# A nanobody against a DUF5615 protein, substitution by substitution

Our target was a DUF5615 domain-containing protein from Hyphomicrobiales. The site combined largely hydrophobic strands with neighbouring helices and loops that offered polar partners.

Target sequence: MNFLLDAGVPISVGRTLQEHNHSVIFYPEVLPEKATDLHVCETALRNDAILVAIDGDMRRIANRFGNNPRFDKLSLLHFGCNEALAAKRLTQAMALIEAEWAFKLEKASRRLWFEVTGQYFKTVR

Starting nanobody: QLQLVESGGGLVQAGGSMRLSCAASRNIDNYLVGWHRQAPGKQRELVAKIFMRTPYYADSVKGRFTISRDNTKNTVYLQMNSLKVEDTAVYYCAAKESSFSDAYWGQGTQVTVSS

Computed backbone of the complex, before any changes:
Amino acid sequence: MNFLLDAGVPISVGRTLQEHNHSVIFYPEVLPEKATDLHVCETALRNDAILVAIDGDMRRIANRFGNNPRFDKLSLLHFGCNEALAAKRLTQAMALIEAEWAFKLEKASRRLWFEVTGQYFKTVR
Amino acid sequence: QLQLVESGGGLVQAGGSMRLSCAASRNIDNYLVGWHRQAPGKQRELVAKIFMRTPYYADSVKGRFTISRDNTKNTVYLQMNSLKVEDTAVYYCAAKESSFSDAYWGQGTQVTVSS
């Protein structure tokens, strides 16, 4: 899996994804640091990468694109929990995240859309 | 272990064109791949990089150089057009699989642009 991380995502989240043998790139390494949320979402979509966000604004923008036919294939992993817990919660969710990606690759779903909170996991297809 | 081998360098007249190749020993589809160069007495500098399908170029080469990849051959290319004497350098291919990984480096290929 290829993950494109918003700059605000904790380093521990990125390291956890790498430890599960995934490609992990923070978006400033491939886009200007001042790139808009729209540019980041477009880059993730173009490259069939999973956008990783913890910012509430990034989640809101990604939800808007979920209803637009051009961007209805955008994949998102969003953390709705305390940053200190995000890596632990990700470890607990990793098998489910990989299963949702397998559905996308098999075309059983159009995208991965996964939310990790302190209390539950949520997937939207 | 990943091995990278650059080829395609040599002597070319100013205004000419040249294509460099970076052949990888295994699949690099998910790697961030870049071309760097080092002129004599200068520090190594980024020329271009490609994140899957998204290229990035240094200002000094933008509009003249094109980075591309052929994943069926595990190869990344640098097409260099409108070459200038200041493009003379050893060109290195580098690849890394994440922001946290050290890059693998090739041995380099010499490009010499004569007036």

All structures and binding effects here were predicted, so experiments might tell a different story. Residues were numbered sequentially along each chain, without an antibody scheme, and each variant was made from the best design so far.

## 1. R to E at position 53

We began in the binder's CDR2, where the backbone of R53 hydrogen-bonded to target N47. The modelled interface deteriorated, and no reliable pose emerged. A backbone contact alone did not explain this sensitivity to charge reversal.

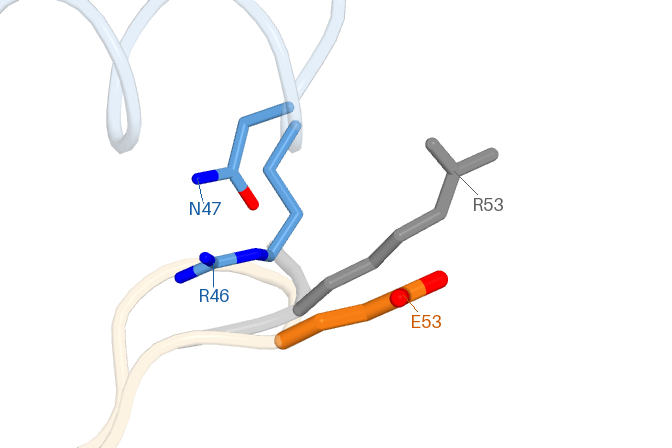
R (gray) to E (orange) at position 53, with target R46 and N47 in blue. Here and below, any dashes link polar atoms that lie close in one sampled model; the discussion ignores those that don't recur across predictions.

## 2. S to P at position 101

In CDR3, S101 hydrogen-bonded to target Q18. With proline, the modelled interface deteriorated sharply, leaving the binder's placement uncertain. Proline removed the hydroxyl and may also have forced the loop out of shape.

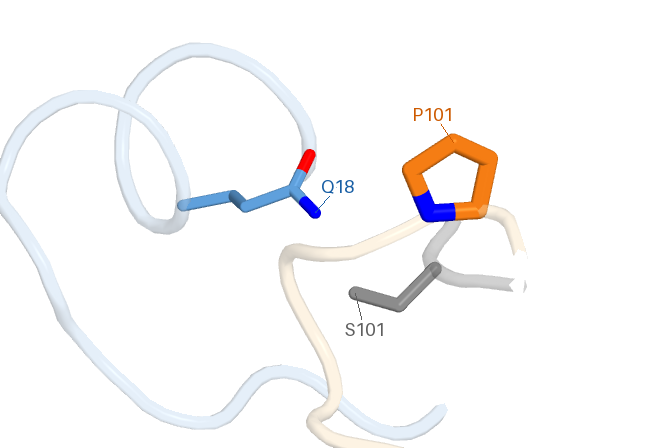
S to P at position 101, overlaid on the earlier pose beside target Q18.

## 3. F to E at position 100

Next door, F100 lay against target I11, G14, R15, Q18, V24 and F26. The modelled interface deteriorated severely. No dependable pose remained, plausibly because a charged carboxylate was a poor replacement for a broad, nonpolar ring.

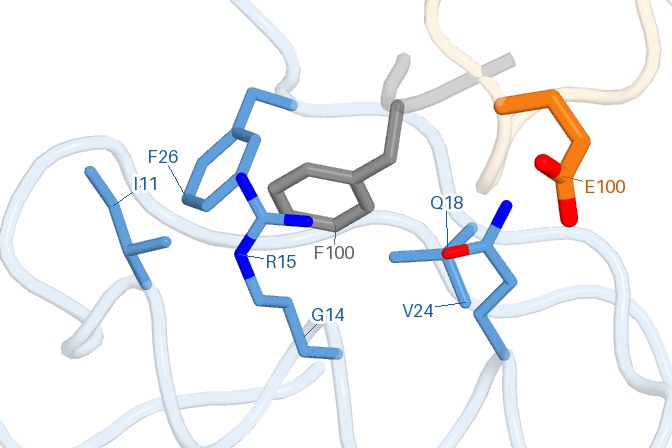
F to E at position 100, overlaid on the earlier pose among target I11, R15, V24 and F26.

## 4. S to G at position 99

Binder S99 paired backbones with target V24 and hydrogen-bonded to E29 and the main chain of V24 and F26. Glycine made the modelled interface deteriorate greatly, with no trustworthy pose. Losing the hydroxyl and loosening the backbone could both have contributed.

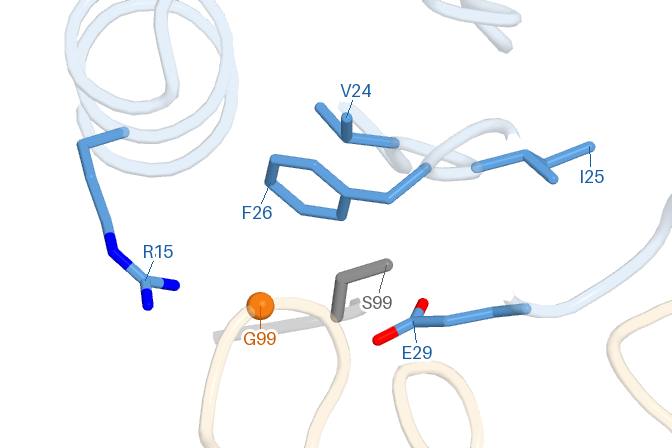
S to G at position 99, with target V24, F26 and E29.

## 5. S to M at position 99

The same serine, bonded to target V24, F26 and E29, now became methionine. Again the modelled interface deteriorated badly, and the pose was unresolved. Taken with glycine, this suggested a need for a small side chain able to hydrogen-bond.

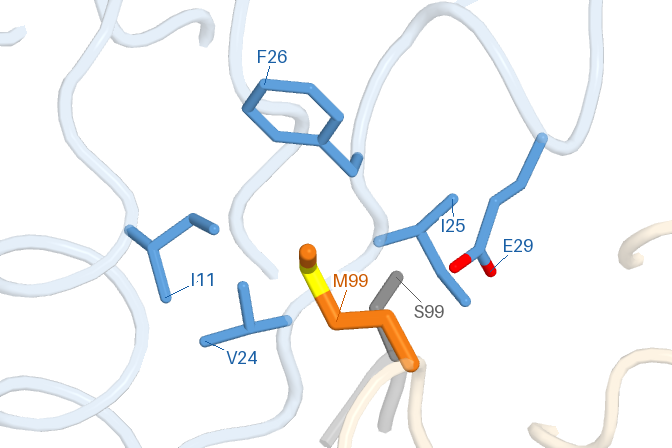
S to M at position 99, with target I11, V24, F26 and E29.

## 6. N to Y at position 30 and K to N at position 49

In CDR1, N30 touched target N2 and hydrogen-bonded to it and to S23, while K49 in CDR2 bonded to the backbone of target E29. The pair brought a large deterioration in the modelled interface. The binder could not be placed reliably, and either substitution might have been responsible.

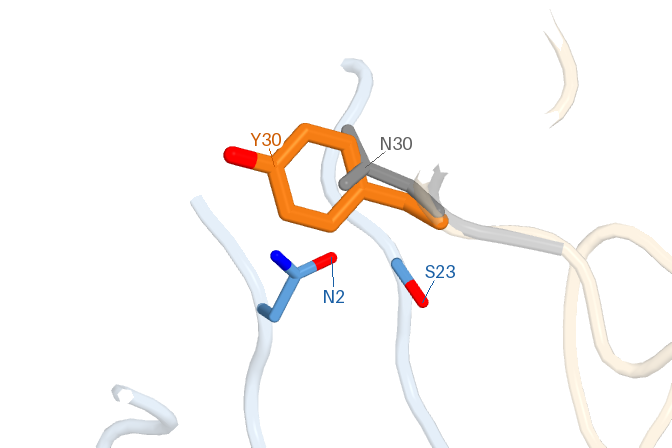
N to Y at position 30, overlaid on the earlier pose near target N2 and S23.

## 7. E to R at position 97

We were still on the starting design, whose E97 in CDR3 met target S23 through a backbone hydrogen bond. The modelled interface improved, making this the best design so far.

R97 kept that bond, added hydrogen bonds to target N21 and paired backbones with V24. Elsewhere, binder F100 reached target L5, although binder N30 let go of N2. Arginine's reach and hydrogen-bond donors probably helped secure CDR3 along the target strand.

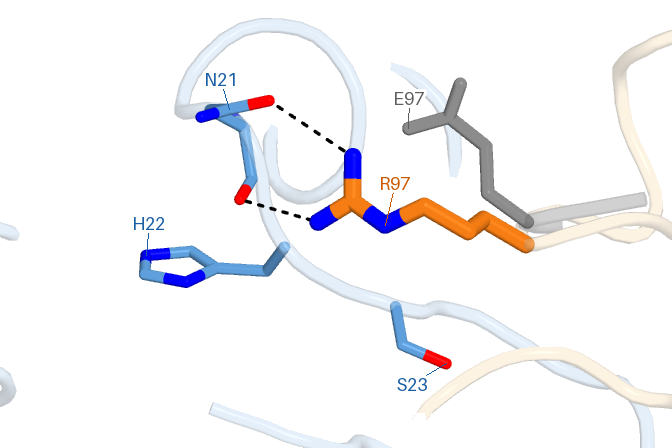
E to R at position 97, with target N21, H22 and S23.

## 8. F to Y at position 100

Binder F100 now rested on target L5, I11, G14, R15 and V24. Tyrosine improved the modelled interface and was carried forward. Its ring touched the same residues, while binder R53 gained a hydrogen bond to the backbone of target R46. The new hydroxyl had no evident target partner, so the local contacts left the gain unexplained.

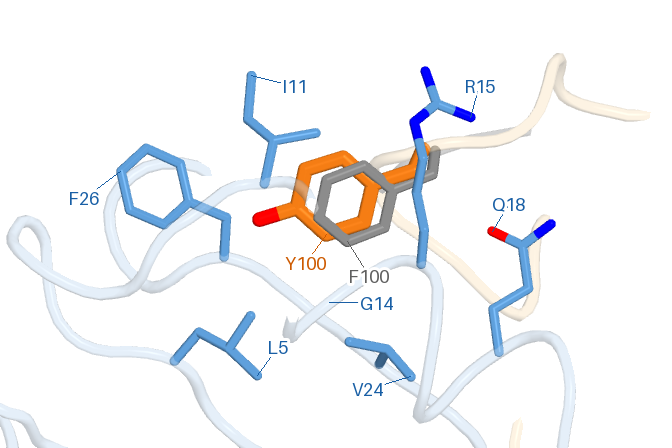
F to Y at position 100, among target L5, I11, G14, R15 and V24.

## 9. K to N at position 96

K96 in CDR3 formed a salt bridge with target E29. After this substitution the modelled interface deteriorated steeply, without a convincing pose. Asparagine, shorter and neutral, presumably could not replace lysine's attraction to the carboxylate.

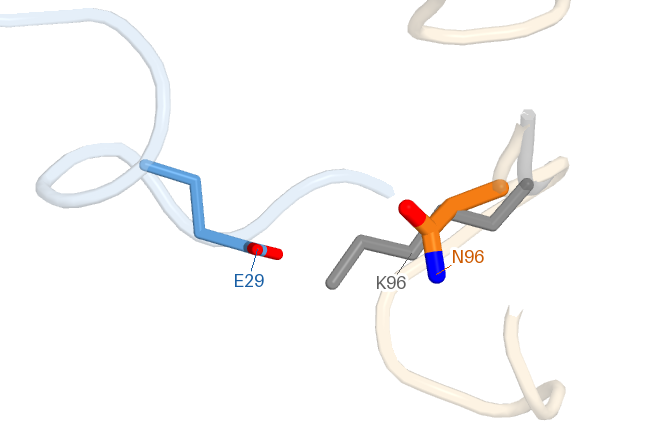
K to N at position 96, overlaid on the earlier pose beside target E29.

## 10. Y to L at position 100

We returned to binder Y100, which covered target L5, I11, G14, R15 and V24. The modelled interface deteriorated markedly. Leucine still touched I11, G14 and R15, adding contact with F26 and a backbone hydrogen bond to R15, but it lost L5 and V24. Hydrophobicity alone seemed insufficient: the variants at this position pointed to an aromatic ring.

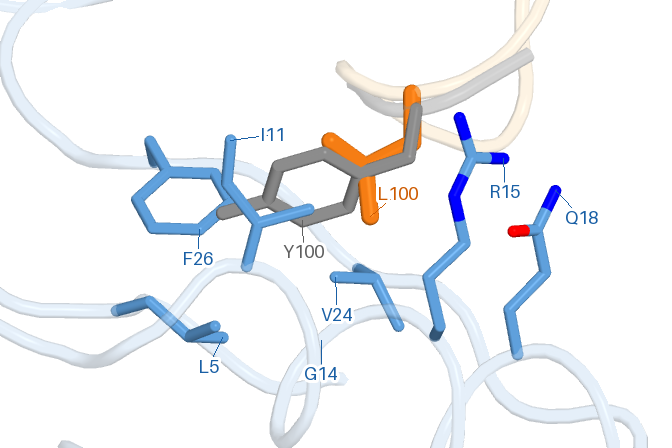
Y to L at position 100, among target L5, I11, R15, V24 and F26.

## 11. Y to L at position 56

Over in CDR2, Y56 leaned on target V30 and hydrogen-bonded to its backbone. Here the modelled interface improved, and leucine joined the best design so far. L56 gave up the hydrogen bond but nestled against target V30, L31 and P32. A better fit to that nonpolar stretch probably outweighed the loss.

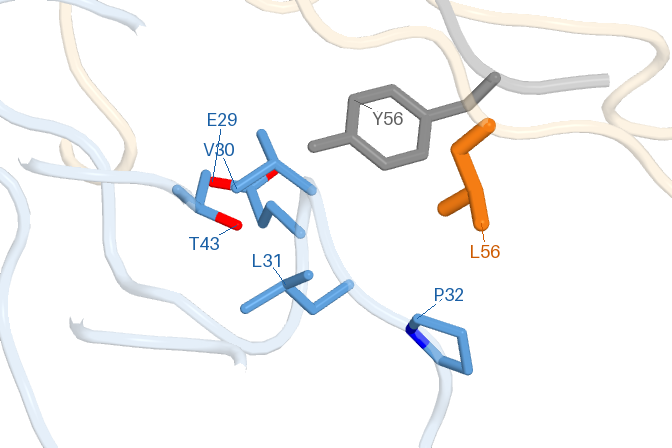
Y to L at position 56, with target V30, L31 and P32.

## 12. S to N at position 98

S98 in CDR3 touched target Q18 and hydrogen-bonded to it. The modelled interface deteriorated, so serine stayed. N98 remained against Q18 but bonded instead to the backbone of target V24, while binder Y100 lost contact with V24. The larger side chain may have disturbed the seating of that ring.

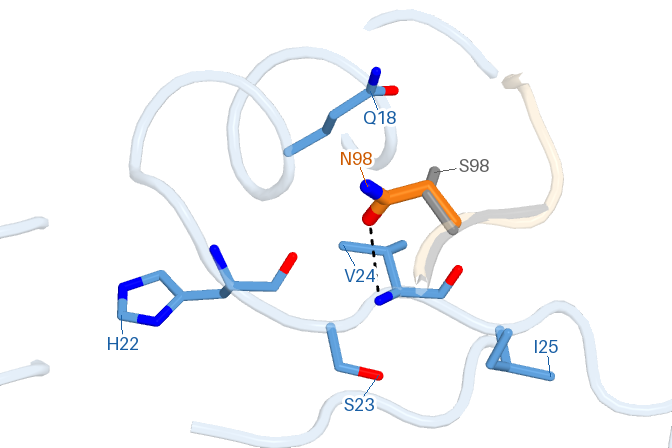
S to N at position 98, with target Q18, S23 and V24.

## 13. S to R at position 99 and Y to E at position 100

Binder S99 bonded to target V24, F26 and E29, and Y100 covered the patch around I11. Changing both made the modelled interface deteriorate heavily.

The pose shifted: R99 lay against target I11 and F26 and hydrogen-bonded to V9 and E29, while E100 found no lasting contact. Binder F51 also lost target L4 and N47. The new contacts apparently could not compensate, consistent with earlier sensitivity at both positions.

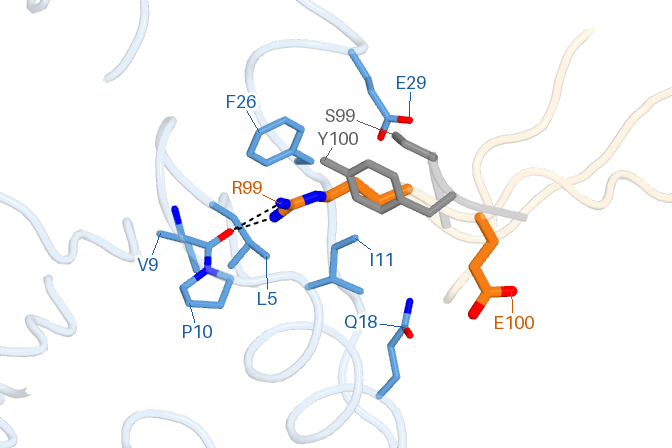
S to R at position 99 and Y to E at position 100, with the old binder overlaid on the new pose near target V9, I11, F26 and E29.

## 14. F to Y at position 51 and R to Y at position 97

F51 in CDR2 sat against target L4, I25, V30, T43 and N47, while binder R97 bonded to N21, S23 and V24. A severe deterioration of the modelled interface followed, with no reliable pose. Burying a hydroxyl or losing arginine's bond to N21 might have hurt, but the effects could not be separated.

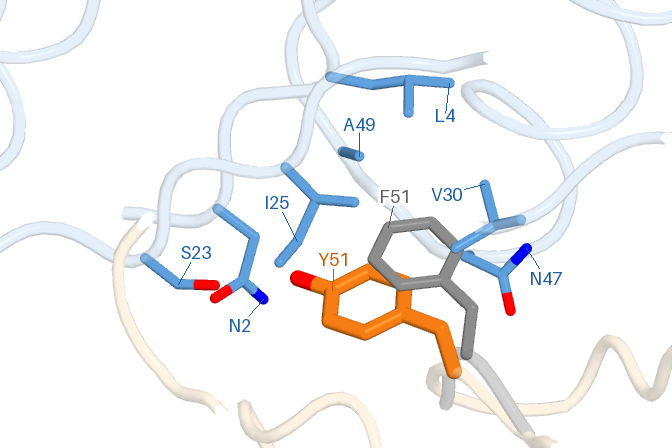
F to Y at position 51, overlaid on the earlier pose among target L4, I25, V30 and N47.

## 15. F to Y at position 51 and L to K at position 56

Binder F51 occupied the patch around target L4 and I25, and L56 touched V30, L31 and P32. The modelled interface deteriorated drastically, and the pose was uncertain. Both substitutions added polarity against nonpolar surfaces, a plausible cost. Y51 was now a recurring suspect, though it was never tested alone.

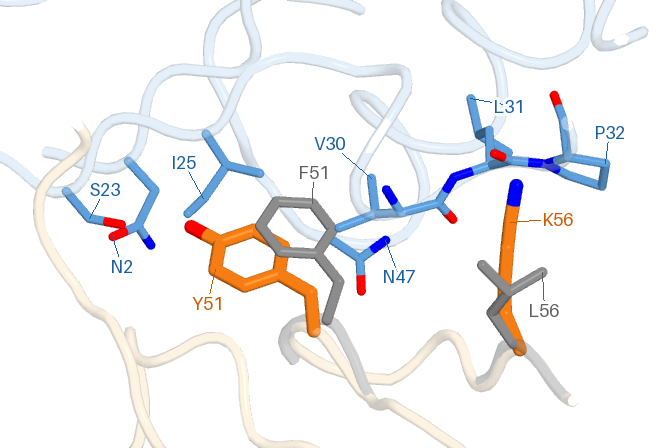
F to Y at position 51 and L to K at position 56, overlaid on the earlier pose near target I25, V30, L31 and P32.

## 16. F to W at position 51 and M to L at position 52

Binder F51 contacted target L4, I25, V30, T43 and N47, and its neighbour M52 touched N2 and N47. The modelled interface improved, and both substitutions were kept.

W51 retained L4, I25 and V30, exchanged T43 and N47 for F3 and A49, and hydrogen-bonded to target S23. L52 kept methionine's partners. Tryptophan's larger ring and NH donor offered a plausible explanation, but neither substitution could be credited separately.

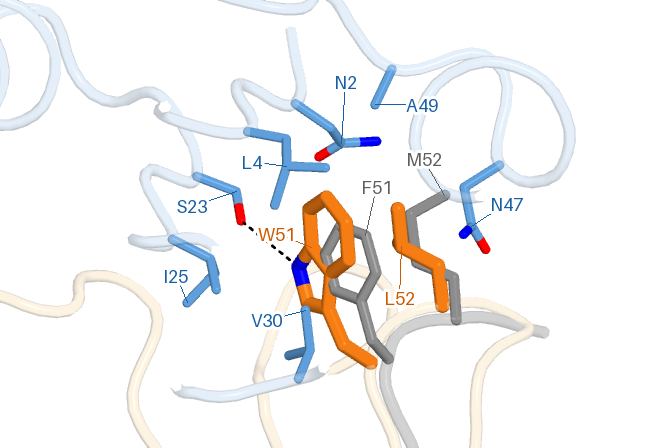
F to W at position 51 and M to L at position 52, with target N2, L4, S23, I25, N47 and A49.

## The final design and what the predictions favored

That last variant was the best overall, carrying W51, L52, L56, R97 and Y100. Its modelled interface had improved greatly over the start and was predicted with confidence.

Final sequence: QLQLVESGGGLVQAGGSMRLSCAASRNIDNYLVGWHRQAPGKQRELVAKIWLRTPLYADSVKGRFTISRDNTKNTVYLQMNSLKVEDTAVYYCAAKRSSYSDAYWGQGTQVTVSS

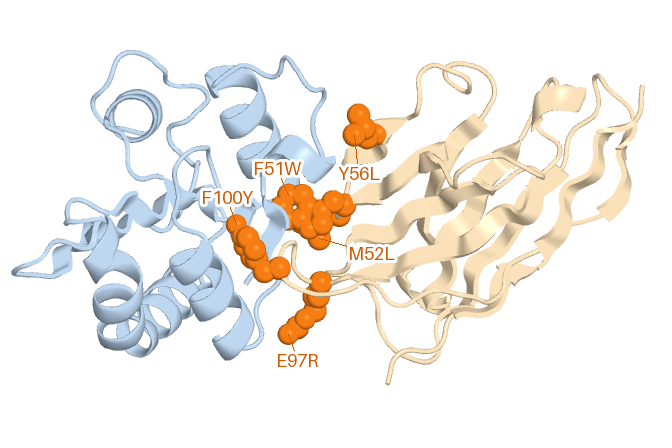
The final complex, with the target pale blue, the binder pale orange and side chains that differ from the start as orange spheres.

So what did this target want? In CDR3, the predictions favored backbone pairing with target V24, supported by small serines at 98 and 99, arginine at 97 reaching target N21, and lysine at 96 opposite target E29. At 100 they favored an aromatic ring, preferably tyrosine, against target L5, I11, G14, R15 and V24.

In CDR2, they favored hydrophobic coverage: tryptophan at 51 over target L4, I25 and V30, accompanied by leucine at 52, and leucine at 56 against target V30 to P32.

The predictions argued against glutamate at 53, proline at 101, replacing either serine at 98 or 99, losing the charge at 96, or removing the ring at 100. More tentatively, since the evidence came from paired substitutions, they favored keeping binder N30 and K49 and avoiding tyrosine at 51 and lysine at 56.